# Editing a nanobody against a VOC domain protein

The target was a VOC domain-containing protein from Actinomycetota: MDSLKDALGLGDPYHIGVAVRDLVEAMPRFQELLGLGPWGRIDAEVPAVFRGAETVSGVRSAFARLGSMYVELVEPTVGDFPAKTFLDERGEGIYHLGYWVDDIQAAISAAADRGLSVDWAFPAGKPQVVYLDARATWGFHVEFVSPKMRPGIEAAIEQAERG

The starting binder was a nanobody of 120 residues: QVQLQESGGGLVQPGGSLRLSCAASGSDLRFDFMGWYRQDPGKGRELVALISSRGITYYAGSVKGRFTISRDNAKNTVYLEMSSLKPEDTAVYYCNAGKWDENFIPFRFWGQGTQVTVSS

Co-folded model of the target and the binder:
Amino acid sequence: MDSLKDALGLGDPYHIGVAVRDLVEAMPRFQELLGLGPWGRIDAEVPAVFRGAETVSGVRSAFARLGSMYVELVEPTVGDFPAKTFLDERGEGIYHLGYWVDDIQAAISAAADRGLSVDWAFPAGKPQVVYLDARATWGFHVEFVSPKMRPGIEAAIEQAERG
Amino acid sequence: QVQLQESGGGLVQPGGSLRLSCAASGSDLRFDFMGWYRQDPGKGRELVALISSRGITYYAGSVKGRFTISRDNAKNTVYLEMSSLKPEDTAVYYCNAGKWDENFIPFRFWGQGTQVTVSS
Repeated sequence: MDSLKDALGLGDPYHIGVAVRDLVEAMPRFQELLGLGPWGRIDAEVPAVFRGAETVSGVRSAFARLGSMYVELVEPTVGDFPAKTFLDERGEGIYHLGYWVDDIQAAISAAADRGLSVDWAFPAGKPQVVYLDARATWGFHVEFVSPKMRPGIEAAIEQAERG
Repeated sequence: QVQLQESGGGLVQPGGSLRLSCAASGSDLRFDFMGWYRQDPGKGRELVALISSRGITYYAGSVKGRFTISRDNAKNTVYLEMSSLKPEDTAVYYCNAGKWDENFIPFRFWGQGTQVTVSS
């Protein structure tokens, strides 16, 4: 059986996700220490699926460029979400790597064949974002994101760069 | 173009009840979610309750068991039944409706707000 990366044809990750307790406090701290910024903001409270149960999850997030990748700071605000679990168990830190994945359903199936399950998905039914629970293997989650979301994420960052 | 209009706010004594309504008008009124937020002066906006197009509800911990959200898709209206009201429920309540655009980024519409005041 090929690796999950080979089975999915995954490229390089496009962002590193960092769980933070307070996004407004964290952004200047990361800027001062790592030179990250300006920050593109995406906040959401949306219906989602957490560990097989429909729910509502909320986050505040901020993206900044890091070379050819992004860093995403994520403050969980409403309901269950992988960043909240990570904060509760380990405090602040890198909690996921994010990948563009063309066929999310195929990715879920390939992960399941390898004993990896979905912790969080949005929207219900036909997910476009999936957090795969790879904590037992890698210590953190793997996020699959549909390329359909790329223009919106990049627009938020580009607007921050103009401002 | 979408407009959201809240009604049903007012002054009520502690322990009382109110029913907020929010009617959507305009074109393209298919929403993936509708909900209620509230805001105290000088503070950020807080999610109170949300209801998805599939009928999944969420309530903030401070209102769970006291508030009930529902929607009438035929009327494009969302309701918030508030009971056992407390002084800390005093706020401007905003109706919110949203949908995912083709990029799956939430696009939201907001009402102008309706004041709820709970005092003796």

Numbering runs sequentially along each chain and follows no antibody scheme. All structures and binding effects described here are computed estimates that only experiments could confirm.

The site lay largely on the target's strands. Binder F33 in CDR1, with L50 and S52 in CDR2, gathered around target P47, while binder L47 and Y58 lay against target V78. Target E45 formed a hydrogen bond with binder Y37 and a salt bridge with binder R108. From CDR3, W100 reached target V46, P47, F122 and P123, and F104 extended to the target's helical residues K148 and M149.

Each candidate was built from, and compared with, the best design so far, called the reference.

## L50K/E102I

According to the prediction, L50K/E102I made the binder far worse at holding the target. Binder L50 had rested on target P47 and V56, whereas E102 only grazed target K148. No reliable pose emerged, but burying a charged lysine against nonpolar residues was a plausible cost. The starting design remained the reference.

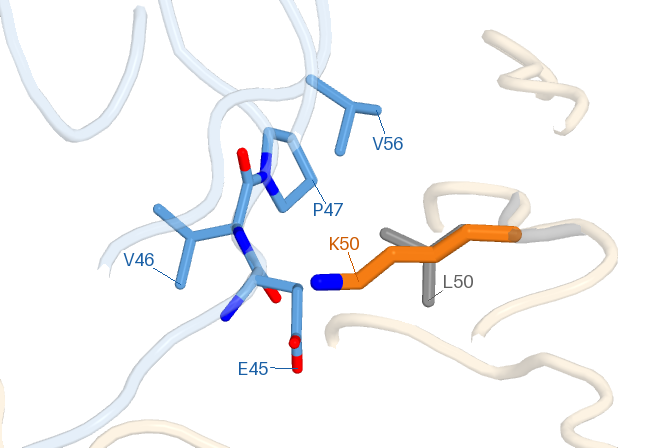
L50K laid onto the earlier pose, with the old side chain gray, the new one orange, and target E45, V46, P47 and V56 blue. Here and below, any dashes link polar atoms that lie close in one sampled model; the text follows the consensus of the predictions, so the two can differ.

## S52T/P106D/R108L

Modeling suggested that, upon S52T/P106D/R108L, the binder lost much of its affinity. The candidate could not be placed with confidence and was dropped. Leucine could not keep R108's salt bridge to target E45, and an aspartate replacing P106, beside target A44, may have repelled that same glutamate.

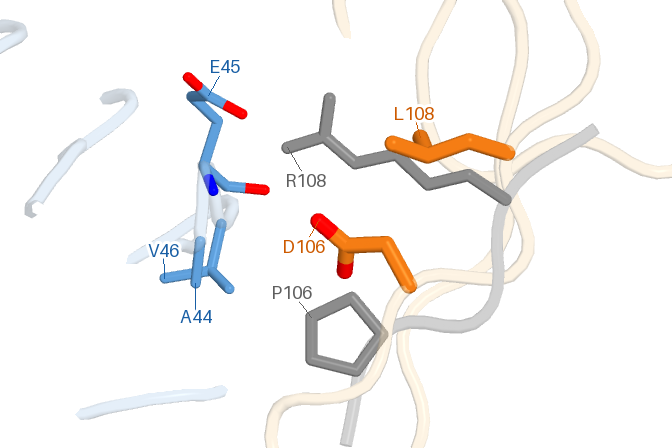
P106D/R108L beside target A44, E45 and V46.

## R54S/T57P/F104Y

The next candidate modeled was R54S/T57P/F104Y, and it appeared to enhance binding. Binder Y104 kept the phenylalanine's partners and added target F122. Binder S54 gave up the salt bridge to target E54, and position 57 had no lasting contact before or after. Broader aromatic packing may have outweighed the lost charge pair, though no edit was tested alone. All three entered the reference.

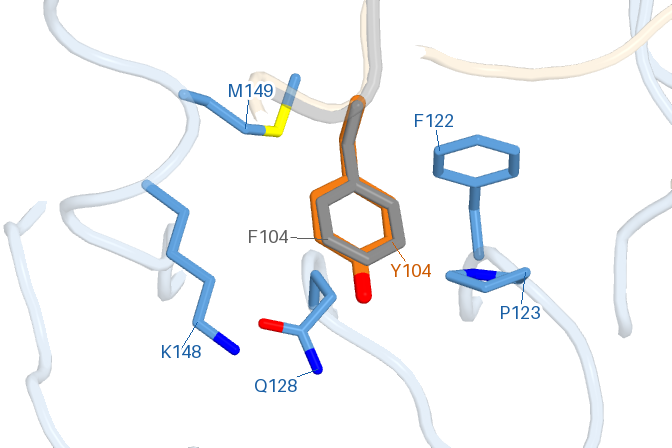
F104Y among target F122, P123, Q128, K148 and M149.

## S52T/W100F

For S52T/W100F, binding was expected to be far weaker than the reference's. Binder T52 reached target P47, but the smaller ring of F100 lost target P123, and binder Y104 lost target K148. These modest changes did not readily explain so large a drop. Neither edit was kept.

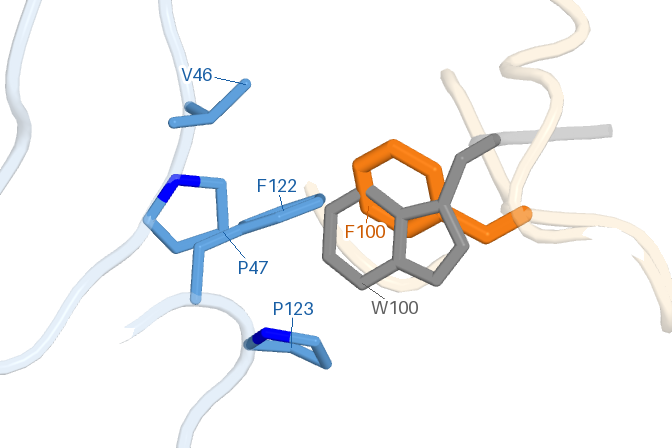
W100F beside target V46, P47, F122 and P123.

## I56K/N103L/Y104R

With I56K/N103L/Y104R, the binder was expected to bind much less tightly, and the reference stood. Binder I56 had touched target E54, and N103 target P151. Although the new pose was uncertain, losing the Y104 ring, which spanned the target's F122 and M149 patches, was a likely contributor.

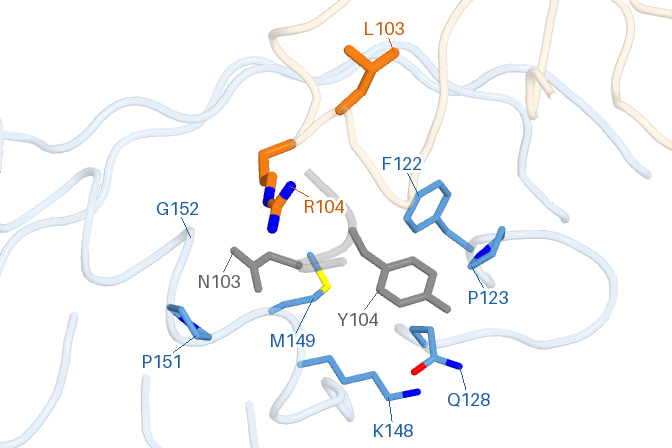
N103L/Y104R laid onto the earlier pose, near target F122, P123, M149 and P151.

## W100T/E102D/N103I

The prediction was that W100T/E102D/N103I left the binder with a far poorer hold, so it was discarded. The pose shifted: binder T100 lost target V46, and I103 met target F122 and M149 as binder Y104 left target F122 and P123. A small threonine perhaps could not bridge the strands as an aromatic ring had.

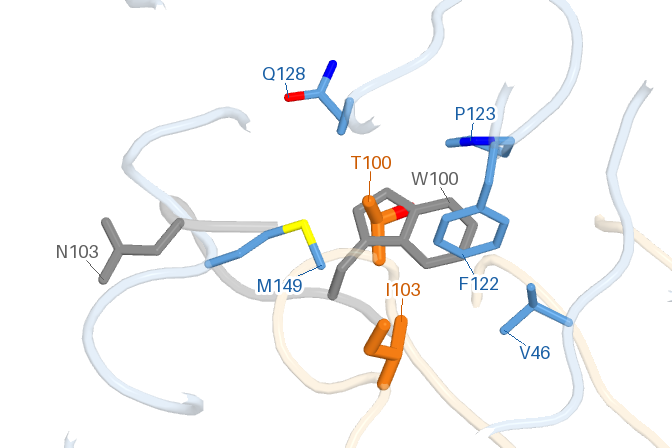
W100T/N103I near target V46, F122, P123 and M149, with the old binder laid onto the new pose.

## I56H/N103P/R108I

Upon I56H/N103P/R108I, modeling suggested a large loss of affinity, and the edits were set aside. No dependable pose was found. Isoleucine removed the charge that paired with target E45, and proline may have constrained the CDR3 backbone unfavorably.

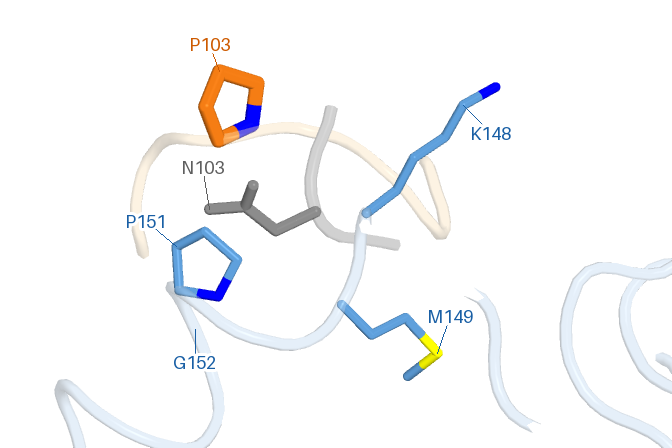
N103P laid onto the earlier pose, near target K148, M149, P151 and G152.

## Y58H/E102D/N103R

When modeled, Y58H/E102D/N103R appeared to impair binding severely. Binder H58 kept target V56 but lost T55, while binder D102 and R103 retained their predecessors' partners. The contacts thus offered little explanation for the size of the loss. The reference was unchanged.

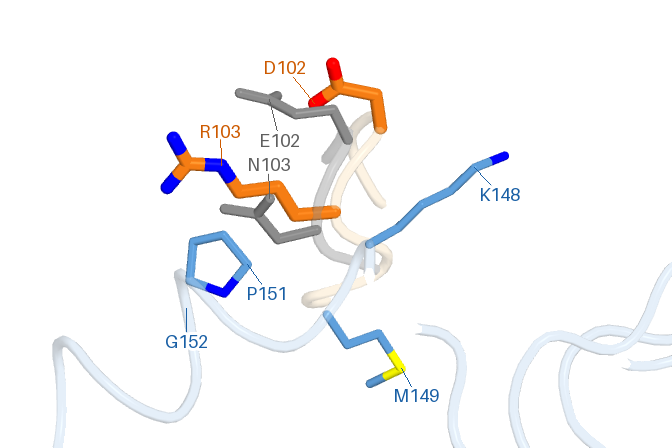
E102D/N103R near target K148, M149, P151 and G152.

## E102K/P106L

The E102K/P106L candidate was expected to bind far more weakly than the reference and was rejected. Its pose was unresolved. Binder P106 had lain against target A44 and V46, and its rigid ring may have shaped CDR3. Lysine may also have been repelled by target K148.

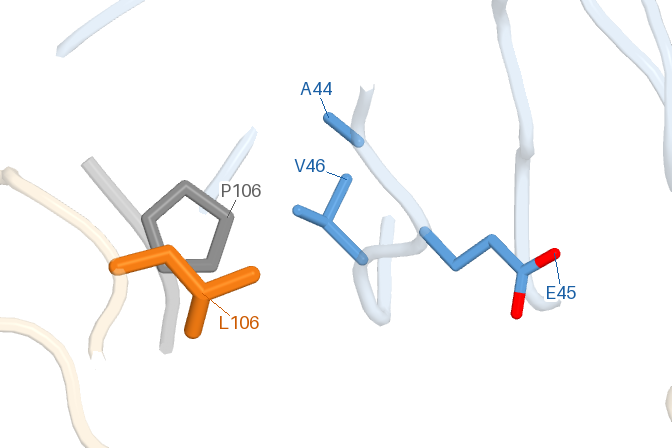
P106L beside target A44, E45 and V46.

## S52A/W100F

With S52A/W100F, the binder was expected to bind less tightly, and the reference stayed. Binder A52 touched target P47, and F100 again lost target P123. The penalty was smaller than with S52T/W100F, suggesting that alanine fitted these particular surroundings more easily than branched threonine.

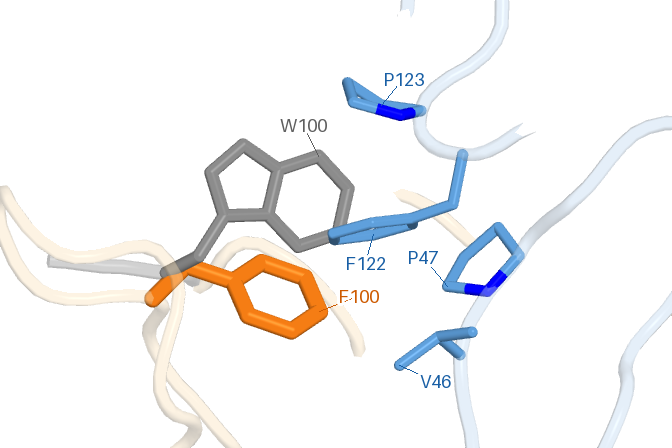
W100F with target V46, P47, F122 and P123.

## F33L/S52T

According to the prediction, F33L/S52T made the binder better at holding the target. Where binder F33 had met only target P47, L33 reached target E45, V46, P47 and V56, and binder T52 also settled on P47. Flexible leucine may have followed the strand surface better than a flat ring, leaving room for a threonine previously seen only in losing candidates. This became the reference.

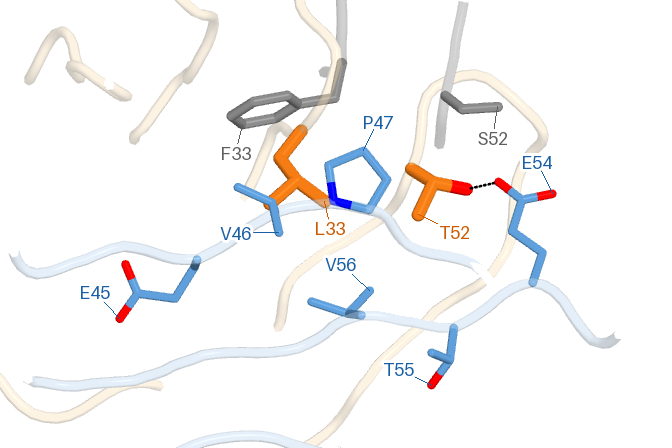
F33L/S52T against target E45, V46, P47 and V56.

## I56V/W100F

Modeling suggested that, upon I56V/W100F, the binder roughly retained its affinity. The binder's shorter V56 still touched target E54, while F100 kept target F122 and exchanged P47 and P123 for V46. The smaller ring seemed better tolerated in this reference, but without a gain neither edit was adopted.

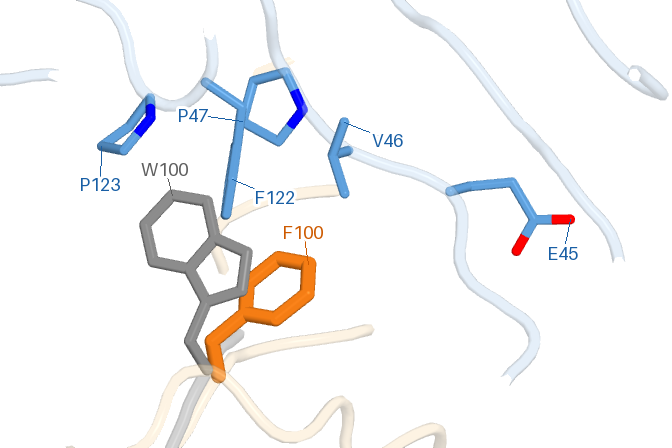
W100F near target V46, P47, F122 and P123.

## S54T/Y58I/Y104K

As modeled, S54T/Y58I/Y104K appeared to impair binding and was not kept. Binder T54 preserved a hydrogen bond that S54 had by now formed with target E54, and I58 lost target G79. Binder K104 only brushed target K148 and M149, abandoning P123 and Q128. That lost packing probably outweighed a new salt bridge between binder E102 and target K148.

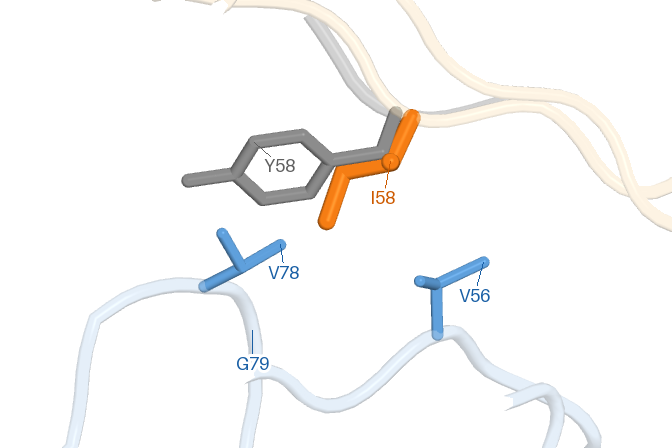
Y58I beside target V56, V78 and G79.

## Y58I/N103Q

For Y58I/N103Q, binding was expected to be on par with the reference, which stayed in place. Binder I58 covered target V56, V78 and G79 as tyrosine had, and Q103 remained peripheral. An aliphatic side chain apparently sufficed at position 58, adding to the suspicion that Y104K had hurt the preceding candidate.

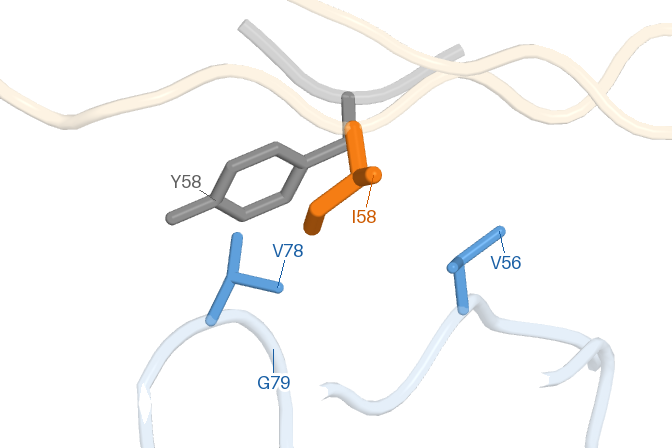
Y58I with target V56, V78 and G79.

## I56R/E102Q

With I56R/E102Q, the binder was expected to bind about as tightly as before. Binder R56 lay along target E54 and hydrogen-bonded to its backbone, while Q102 lost a faint contact with target K148. The new bond perhaps only repaid the cost of displacing water. Neither edit was carried forward.

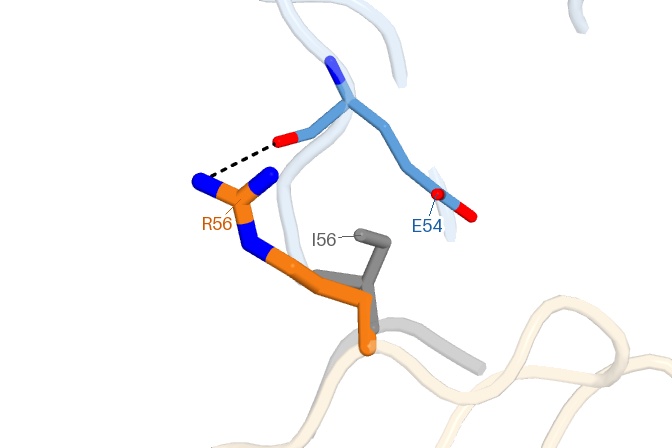
I56R beside target E54.

## R30T/W100F

According to the prediction, R30T/W100F left the binder no better or worse at holding the target, so the reference remained. Binder position 30 made no persistent contact in either form. F100 again sat on target V46 and F122, apparently an even exchange for the tryptophan's packing.

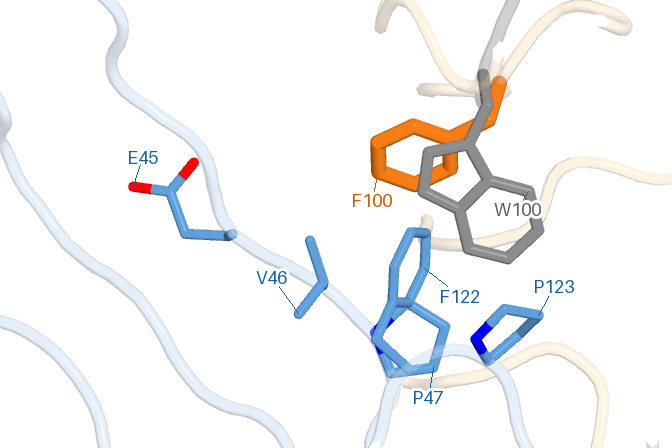
W100F alongside target V46, P47, F122 and P123.

## G98I/W100F

Modeling suggested that, upon G98I/W100F, the binder gained affinity, and both edits were kept. Binder F100 rested on target V46 and F122, and I98 just reached target E45, which glycine had not. Since the recent pairings of W100F had been neutral, isoleucine may have helped, perhaps by stiffening CDR3. It was never tested alone, however, and its slight contact did not explain the gain.

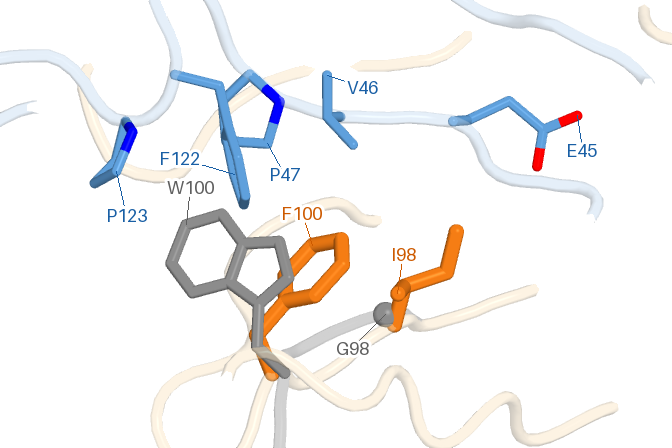
G98I/W100F near target E45, V46, P47, F122 and P123.

## The resulting design

The best design carried F33L/S52T/R54S/T57P/G98I/W100F/F104Y and was predicted to bind far better than the start, with a confidently modeled interface.

Its sequence was: QVQLQESGGGLVQPGGSLRLSCAASGSDLRFDLMGWYRQDPGKGRELVALITSSGIPYYAGSVKGRFTISRDNAKNTVYLEMSSLKPEDTAVYYCNAIKFDENYIPFRFWGQGTQVTVSS

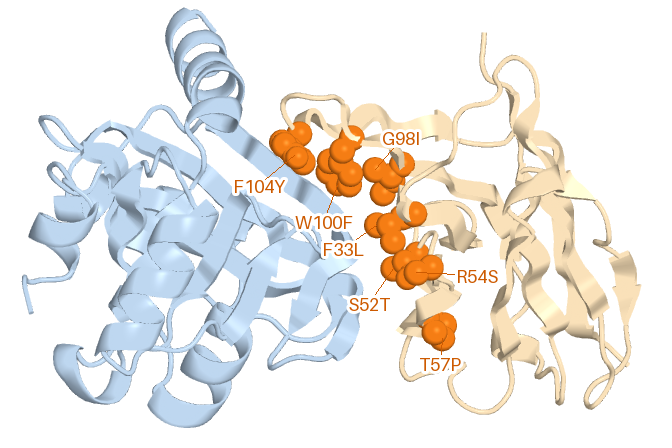
The final complex, with the target pale blue, the binder pale orange and side chains that differ from the start as orange spheres.

## What the target wants from a binder

The predictions favored close, mostly nonpolar packing over target V46, P47, V56 and V78, supplied by binder L33, L47, L50, T52 and Y58. They favored polar partners for the target's glutamates: binder Y37 and R108 for E45, and a small hydrogen-bonding residue at binder position 54 for E54. Around target F122, P123 and M149, they favored aromatic rings at binder positions 100 and 104, with F100 doing best alongside L33 and I98. Binder position 56 tolerated valine or arginine, and position 58 isoleucine.

The changes to avoid, inferred from candidates with several edits each, were a charge at binder position 50 or 104, a small polar residue at 100, and the loss of P106 or R108. Context mattered as well, since S52T and W100F fared badly together early on, yet both belonged to the design predicted to bind best.